Side-chain substitutions in a minibinder against a histidine kinase

Our target was a histidine kinase from Hyphomicrobiales, possibly a single domain of it.

Target sequence: MMGMALKQDVAMACKAAGMDKPVDLVHLARQTMGDRDLEREVLGLFLSHCDAYLDEFKNAPDALCRKEAAHRIKGAARSLGAWELAELAELAEAPNYSDFKLLETAAYRVSAYIRDLTA

Starting minibinder sequence: MLDLFKDLMDLNEEDEKVFKEFIDKVKNNEEIKEENFDKIFKVYEGKDPPGGEFIALLIKFLHRTKKIDKKLYDKVMKKLEKLIKKKNQ

Folding the sequences together gives this model.
């Protein structure tokens, strides 16, 4: 019981610090020079391309095309500070990558977060 | 901003210098001319979406913040739109 309660306290501290948020808003603000309109537009651009990126990856005809699709997801994710998505996309560049659902889930978590921020 | 373009467009070291020079002009409030945009457009010609859309957002940002006037904005946006259409052919 003691070990479980301590683990929960650490997990809550990480969430309170924002380390598990889908988008690093401090990073995004730095990249957009604090301009709120530019931030909103950059976030909106990800929303507009997210499904297309995922479809390109899922439907890639060969490993090279799939690597390129994953690379585009990684670049888009890093530009926003979506670090978890970027890490998953980097793994997805491998020719034997098979876990599209994990990548898809991470991408839609980012999209949902952006929709809540910009609603 | 430089890191945003580096990641999004997968810039090599040479192309990164082109964008750094542009971004430094913005940060230092230096006059931005059409030729400055032409250099970043040349880098863009070999890149995939959404690189062109991000450059469009940069142009809009510069006009909104009065770093470029409407005449320059219209001219460079038209050039960019032509480049994006050419890639889609």
């Amino acid at each position: 019981m003691m070990g479980m309660a301590l683990k929960q306290d650490v997990a809550m501290a990480c969430k309170a610090a924002g380390m598990d948020k889908p988008v690093d808003l401090v990073h995004l603000a730095r990249q957009t020079m604090g301009d709120r309109d530019l931030e909103r537009e950059v976030l909106g651009l990800f929303l507009s391309h997210c499904d297309a990126y995922l479809d390109e990856f899922k439907n890639a005809p060969d490993a090279l095309c799939r690597k390129e699709a994953a690379h585009r997801i990684k670049g888009a994710a890093r530009s926003l500070g979506a670090w978890e998505l970027a890490e998953l996309a980097e793994l997805a560049e491998a020719p034997n990558y098979s876990d599209f659902k994990l990548l898809e889930t991470a991408a839609y978590r980012v999209s949902a977060y952006i929709r809540d921020l910009t609603a | 901003m430089l890191d945003l373009f580096k990641d999004l467009m997968d810039l090599n070291e040479e192309d990164e210098k082109v964008f750094k020079e542009f971004i430094d002009k913005v940060k230092n409030n230096e006059e931005i001319k059409e030729e400055n945009f032409d250099k970043i457009f040349k880098v863009y010609e070999g890149k995939d979406p959404p690189g062109g859309e991000f450059i469009a957002l940069l142009i809009k940002f510069l006009h909104r913040t009065k770093k470029i006037d409407k005449k320059l904005y219209d001219k460079v946006m038209k050039k960019l739109e032509k480049l994006i259409k050419k890639k889609n052919q």

All the structures and binding effects described here were computed, and none was measured.

The first trial was p.Asp10Thr, in a binder loop where the aspartate formed a hydrogen bond with target His71. The variant showed reduced predicted binding, so the starting sequence remained the working design. Threonine kept that hydrogen bond, while binder Asp7 gained contact with target Gly75 and binder Leu4 stopped resting against target Gln31. The missing negative charge may have mattered, but the contacts gave no clear explanation.

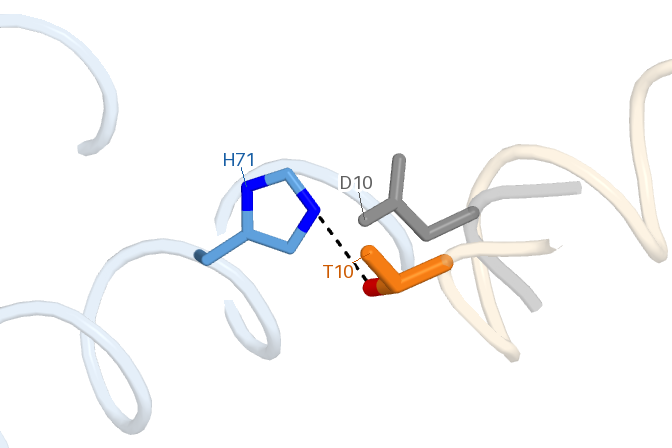
The p.Asp10Thr substitution beside target His71, with the old side chain in gray, the new one in orange and the target in blue. Only one of the repeated predictions is pictured each time, with dashes for its possible hydrogen bonds; the description keeps to bonds found in a majority of the models.

Next came p.Leu4Lys, in the binder's first helix. The leucine lay against target Gln31 and hydrogen-bonded to it through its backbone. This substitution was predicted to weaken binding greatly, and it was dropped. The variant could not be placed reliably on the target, so we had no new contacts to inspect. A charged side chain was plausibly a poor substitute for a hydrophobic one here.

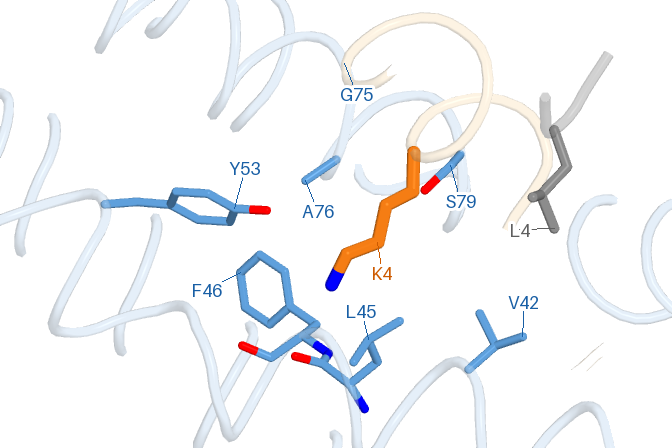
The p.Leu4Lys variant overlaid on the working design's pose, near target Val42, Leu45, Phe46 and Ser79.

The third trial paired p.Asp3Ala with p.Leu8Tyr in the same helix. Asp3 only grazed target Gln31, as Leu8 did target Gly75 and Ala76. In this mutant, predicted binding was roughly preserved, and neither substitution was kept. Ala3 settled against Gln31 and took up a backbone hydrogen bond to it, while binder Leu4 lost its own and reached target Ser79. Tyr8 touched Ala76 and hydrogen-bonded to target Tyr53. Gains and losses may have cancelled.

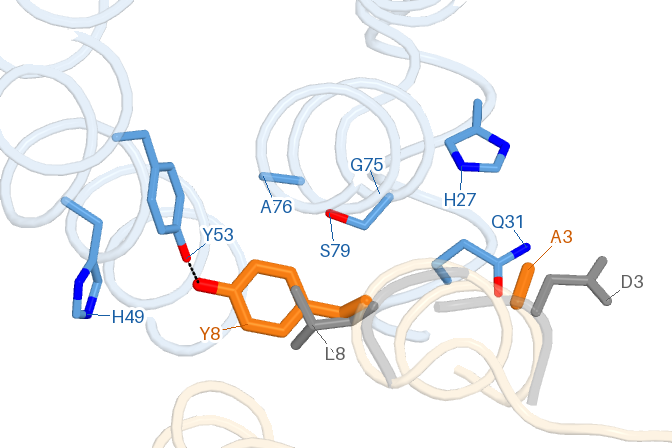
The p.Asp3Ala and p.Leu8Tyr substitutions, with target residues including Gln31, Tyr53, Ala76 and Ser79.

Then p.Leu8Trp replaced that same leucine, with its glancing contacts to target Gly75 and Ala76. The variant's predicted affinity was higher, and it became the working design. Tryptophan lay against target Leu45, Phe46, Ala76 and Ser79, and hydrogen-bonded to target Tyr53 and, through its backbone, to Ser79. Binder Leu4 shifted its backbone hydrogen bond from target Gln31 to Ser79, while binder Asp3 bonded to Gln31. The large indole ring probably filled a mostly hydrophobic space between target helices that leucine could not span.

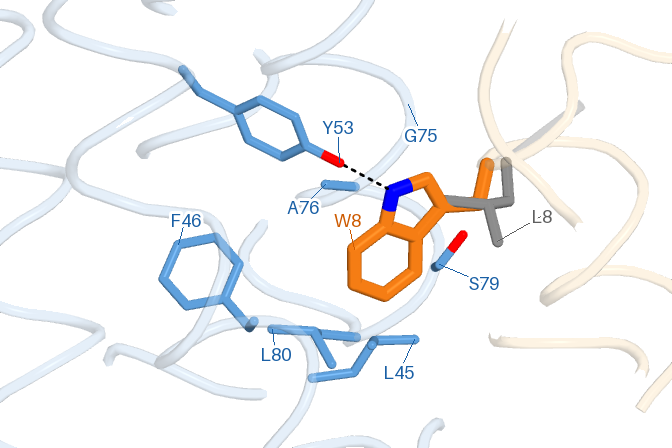
The p.Leu8Trp substitution among target Leu45, Phe46, Tyr53, Ala76 and Ser79.

The fifth trial combined p.Leu4His and p.Trp8His. Leu4 now touched target Gln31, Val42 and Ser79, and Trp8 held the contacts just described. The predicted consequence was greatly weakened binding, and the pair was discarded. No dependable model of the complex emerged. Histidine is more polar than either residue and smaller than tryptophan, so hydrophobic packing probably suffered, although we could not divide the loss between the positions.

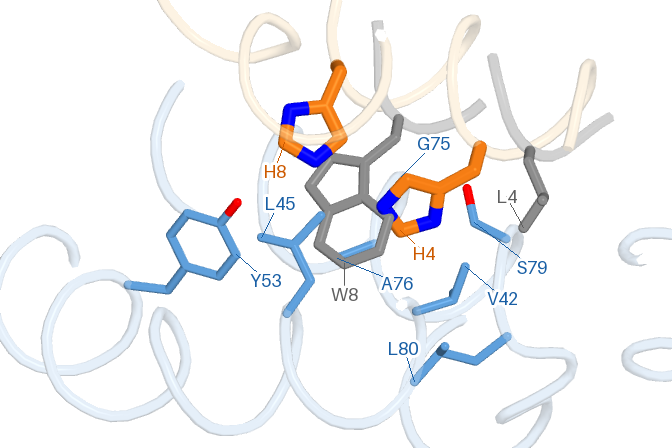
The p.Leu4His and p.Trp8His variant overlaid on the working design's pose, near target Val42, Leu45, Tyr53 and Ser79.

In the binder's fourth helix, p.Leu57Val shortened a side chain that rested on target Glu41 and Val42. The variant showed essentially unchanged predicted binding, so leucine stayed. Valine kept Glu41 and exchanged Val42 for target Leu45, while binder Arg64 lost a salt bridge to Glu41. One hydrophobic contact apparently stood in for another.

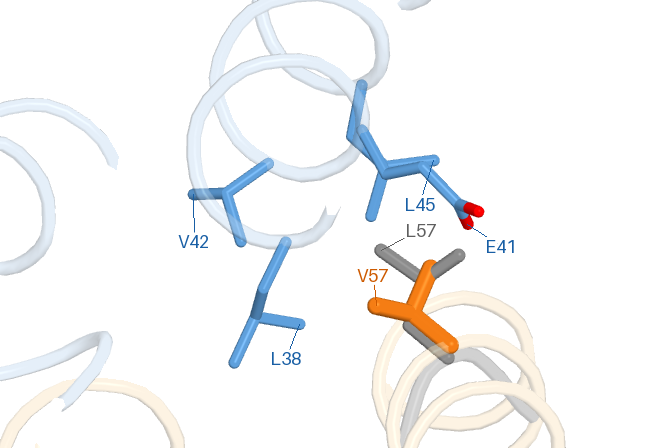
The p.Leu57Val substitution facing target Leu38, Glu41, Val42 and Leu45.

The seventh trial joined p.Met1His to p.Asp7Trp. Met1, at the binder's amino terminus, touched target Met33 and made backbone hydrogen bonds with target Gln31. Asp7, in the first helix, lay against target Gly75 and Arg78 and formed a salt bridge with the arginine. Together these substitutions were predicted to weaken binding severely, and both were dropped. His1 retained the methionine's contacts and added a hydrogen bond to the Gln31 backbone. Trp7 touched Gly75 and target Ser79 but left Arg78, and binder Trp8 lost its hold on target Phe46 and Tyr53. A bulky neighbour may have displaced Trp8, but neither substitution was tested alone.

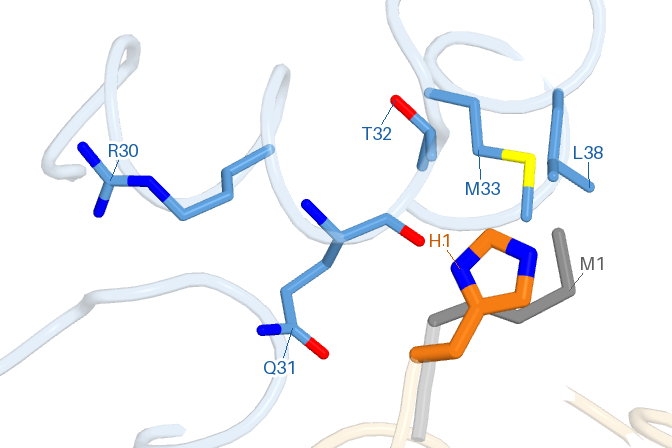
The p.Met1His substitution beside target Arg30, Gln31, Thr32 and Met33.

Another pair followed in the fourth helix, p.Pro50Ser and p.Leu57Ile. In the working design, Pro50 just brushed target Tyr53, and Leu57 touched target Glu41 and Val42. This mutant's predicted binding was enhanced, and both substitutions were carried forward. Ser50 met target His49 and hydrogen-bonded to Tyr53, which also gained a bond from binder Asp48 and lost the one from binder Trp8. Ile57 reached target Leu45 while keeping Glu41 and Val42. The new hydroxyl, the broader hydrophobic contact or both could have been responsible.

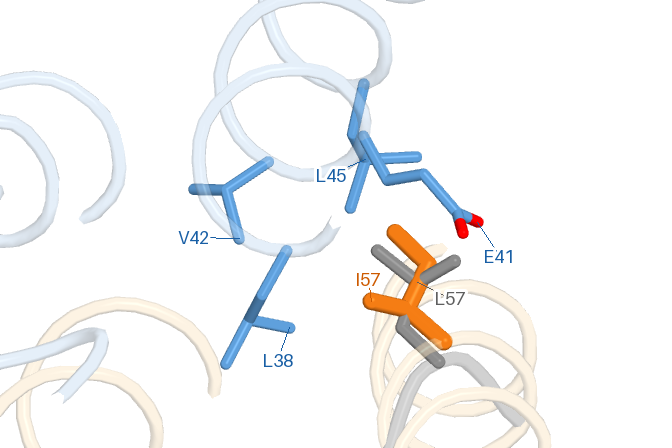
The p.Leu57Ile substitution facing target Leu38, Glu41, Val42 and Leu45.

A turn further along that helix, p.Lys60Arg replaced a lysine that scarcely reached target Glu41. Predicted affinity was similar to that of the working design, which kept its lysine. Arginine did form a salt bridge with Glu41. Such a pair may gain little because both charges interact well with water when apart.

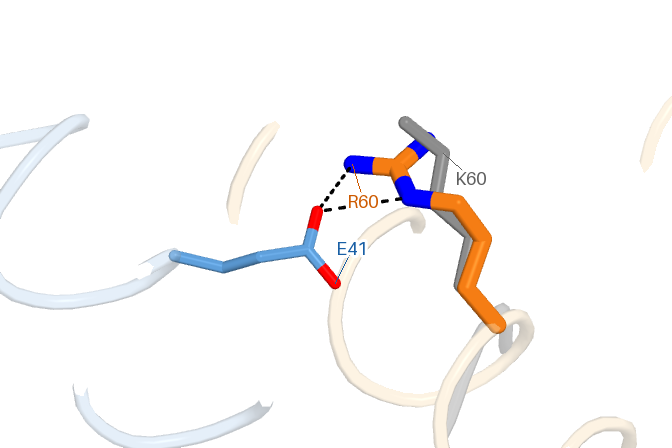
The p.Lys60Arg substitution beside target Glu41.

The tenth trial, p.His63Tyr, changed a fourth-helix residue that had no consistent contact with the target. The predicted consequence was largely preserved binding, and histidine stayed. Tyrosine found no lasting partner either, which suggested that this position lay outside the interface.

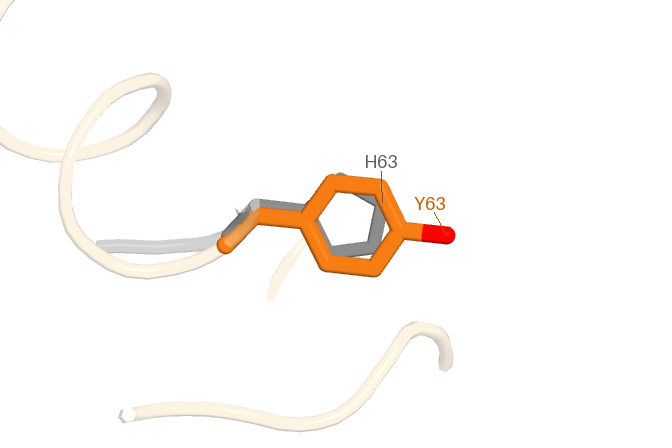
The p.His63Tyr substitution, with no target residue near enough to draw.

With p.Ile57Pro we returned to the binder isoleucine lying across target Glu41, Val42 and Leu45. The variant showed reduced predicted binding and was set aside. Proline touched only Glu41. Binder Ser50 and Asp48 lost their hydrogen bonds to target Tyr53, although binder Trp8 regained its own. Proline has little reach and cannot donate a backbone hydrogen bond, so it may have both reduced packing and disturbed the helix.

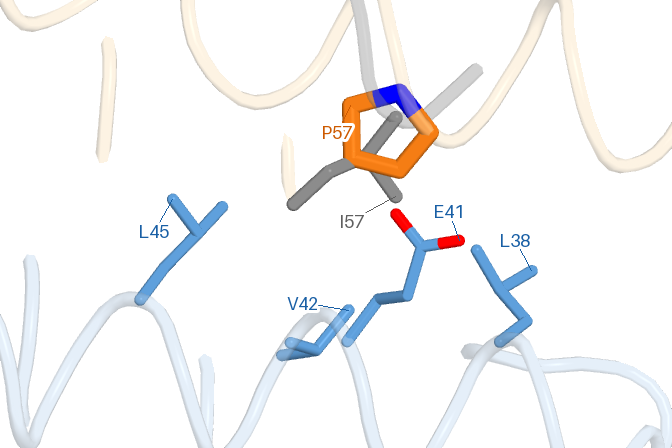
The p.Ile57Pro substitution facing target Leu38, Glu41, Val42 and Leu45.

The same isoleucine, with the same contacts, was next replaced through p.Ile57Asn. This substitution was predicted to weaken binding greatly, so isoleucine remained. Asparagine also touched only target Glu41, and binder Asp48 again lost its bond to target Tyr53. A polar amide was probably ill suited to target Val42 and Leu45. Leucine, valine and isoleucine had each reached this hydrophobic patch, whereas proline and asparagine had not.

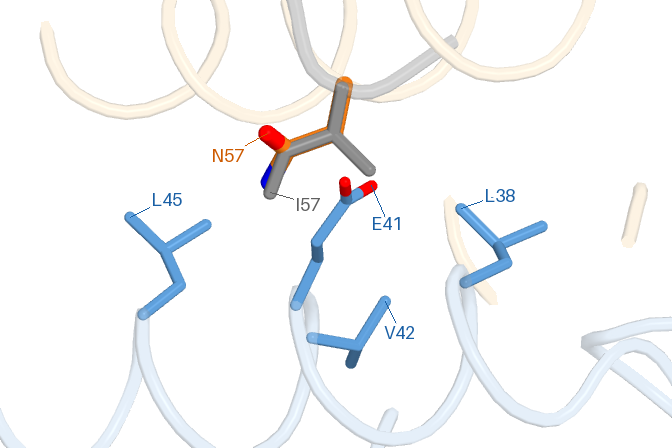
The p.Ile57Asn substitution facing target Leu38, Glu41, Val42 and Leu45.

The thirteenth trial, p.Trp8Val, replaced the binder ring that lay against target Leu45, Phe46, Ala76 and Ser79. In this mutant, predicted binding was diminished, and tryptophan stayed. Valine merely skimmed target Gly75 and Ser79, and binder Leu4 moved its backbone hydrogen bond from Ser79 back to target Gln31. Valine is hydrophobic, but it was presumably too short to fill the space.

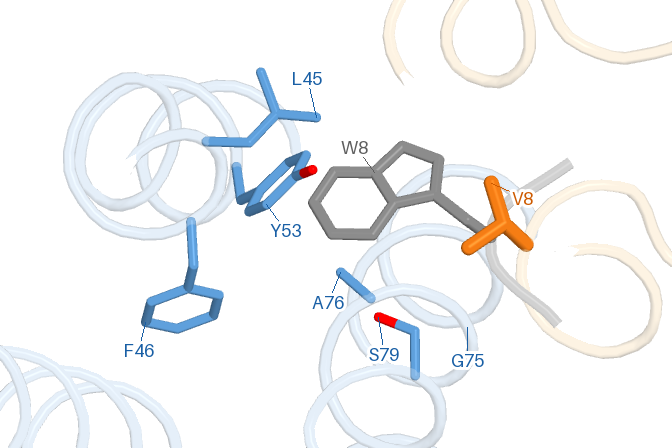
The p.Trp8Val substitution among target Leu45, Phe46, Gly75, Ala76 and Ser79.

Then came p.Phe54Leu, where the binder's fourth helix held a phenylalanine against target Val42 and Leu45. The variant's predicted affinity was higher, and it became the working design. Leucine touched only Leu45, but new backbone hydrogen bonds ran from binder Leu4 to target Gln31 and from binder Trp8 to target Ser79, while Leu4 gave up its packing against Gln31. The contacts at position 54 alone did not explain the gain. Perhaps the smaller side chain let the first helix settle more favorably.

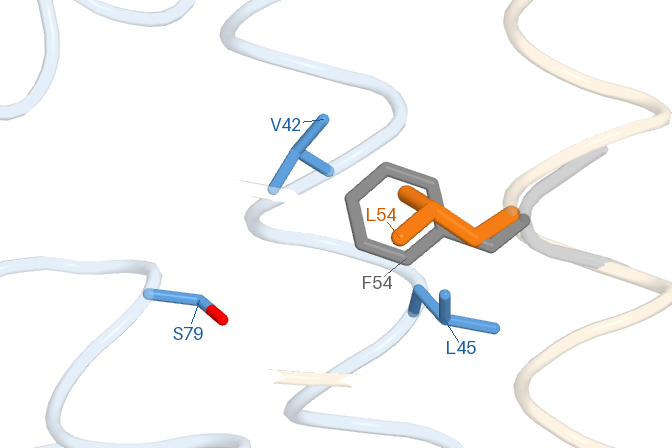
The p.Phe54Leu substitution near target Val42, Leu45 and Ser79.

In that background, p.Trp8Leu restored the starting residue where the binder's tryptophan still contacted target Leu45, Phe46, Ala76 and Ser79. The predicted consequence was weakened binding, and the substitution was not kept. Leucine retained only Ala76, and the backbone hydrogen bonds from binder positions 4 and 8 to Ser79 disappeared. As with valine, insufficient reach was the likely reason.

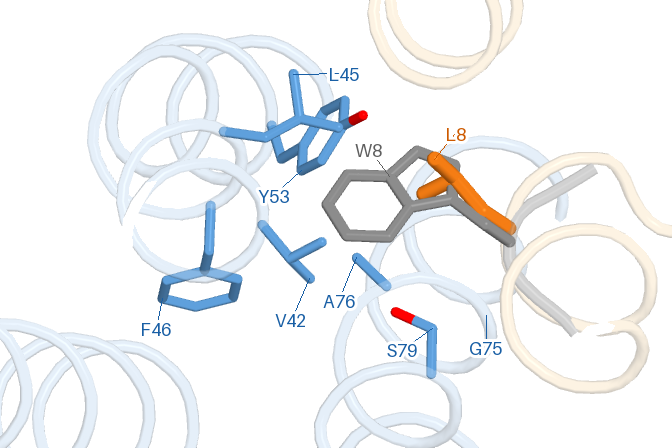
The p.Trp8Leu substitution among target Leu45, Phe46, Tyr53, Ala76 and Ser79.

The sixteenth trial, p.Asp7Asn, removed the charge from a binder residue that now rested against target Arg78 and Ser79. The variant showed essentially unchanged predicted binding, and aspartate stayed. Asparagine made the same contacts. The aspartate had no salt bridge to Arg78 in this working design, so a neutral residue of similar shape apparently served equally well.

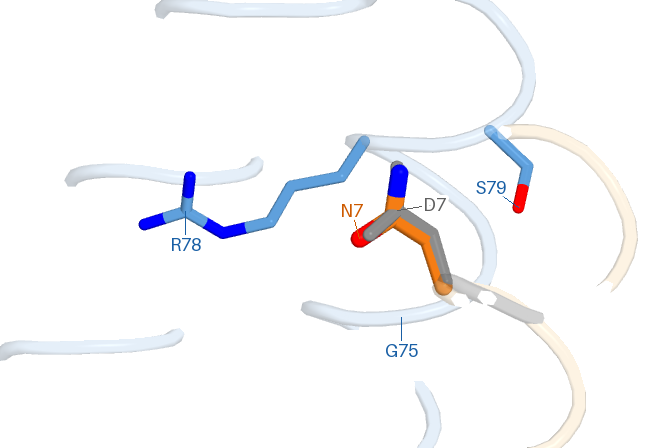
The p.Asp7Asn substitution beside target Gly75, Arg78 and Ser79.

The best design of the series thus carried p.Leu8Trp, p.Pro50Ser, p.Phe54Leu and p.Leu57Ile. It was predicted to bind far better than the starting design, and its interface was modelled with confidence.

Its sequence was: MLDLFKDWMDLNEEDEKVFKEFIDKVKNNEEIKEENFDKIFKVYEGKDPSGGELIAILIKFLHRTKKIDKKLYDKVMKKLEKLIKKKNQ

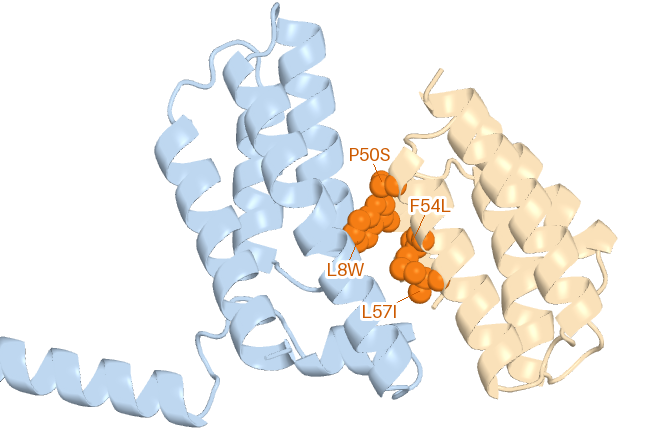
The whole final complex, with the target in pale blue, the binder in pale orange and the side chains that differ from the start as orange spheres.

Taken together, the predictions favored a hydrophobic centre built from the binder's first and fourth helices. Position 8 did best with tryptophan, large enough to reach target Leu45 and Phe46 as well as Ala76 and Ser79. They also favored leucine at position 4 against target Val42 and Ser79, leucine over phenylalanine at position 54 against Leu45, and a branched aliphatic residue such as isoleucine at position 57 across Val42 and Leu45.

Around that centre, the favored design had a mostly polar rim. Binder Asp10, preferred over threonine, bonded to target His71. Binder Ser50, tested only alongside Ile57, joined Asp48 and Glu53 in engaging target His49, Tyr53 and Arg72. Binder Met1 held target Gln31 and Met33, and binder Phe61 and Arg64, neither of them varied, met target Asp35, Asp37 and Leu38. Binder position 7 accepted either aspartate or asparagine, while arginine at 60 and tyrosine at 63 brought no clear predicted gain.

The predictions argued against lysine at binder position 4, valine or leucine at 8, and proline or asparagine at 57. They also disfavored histidines at 4 and 8 together, and histidine at 1 combined with tryptophan at 7.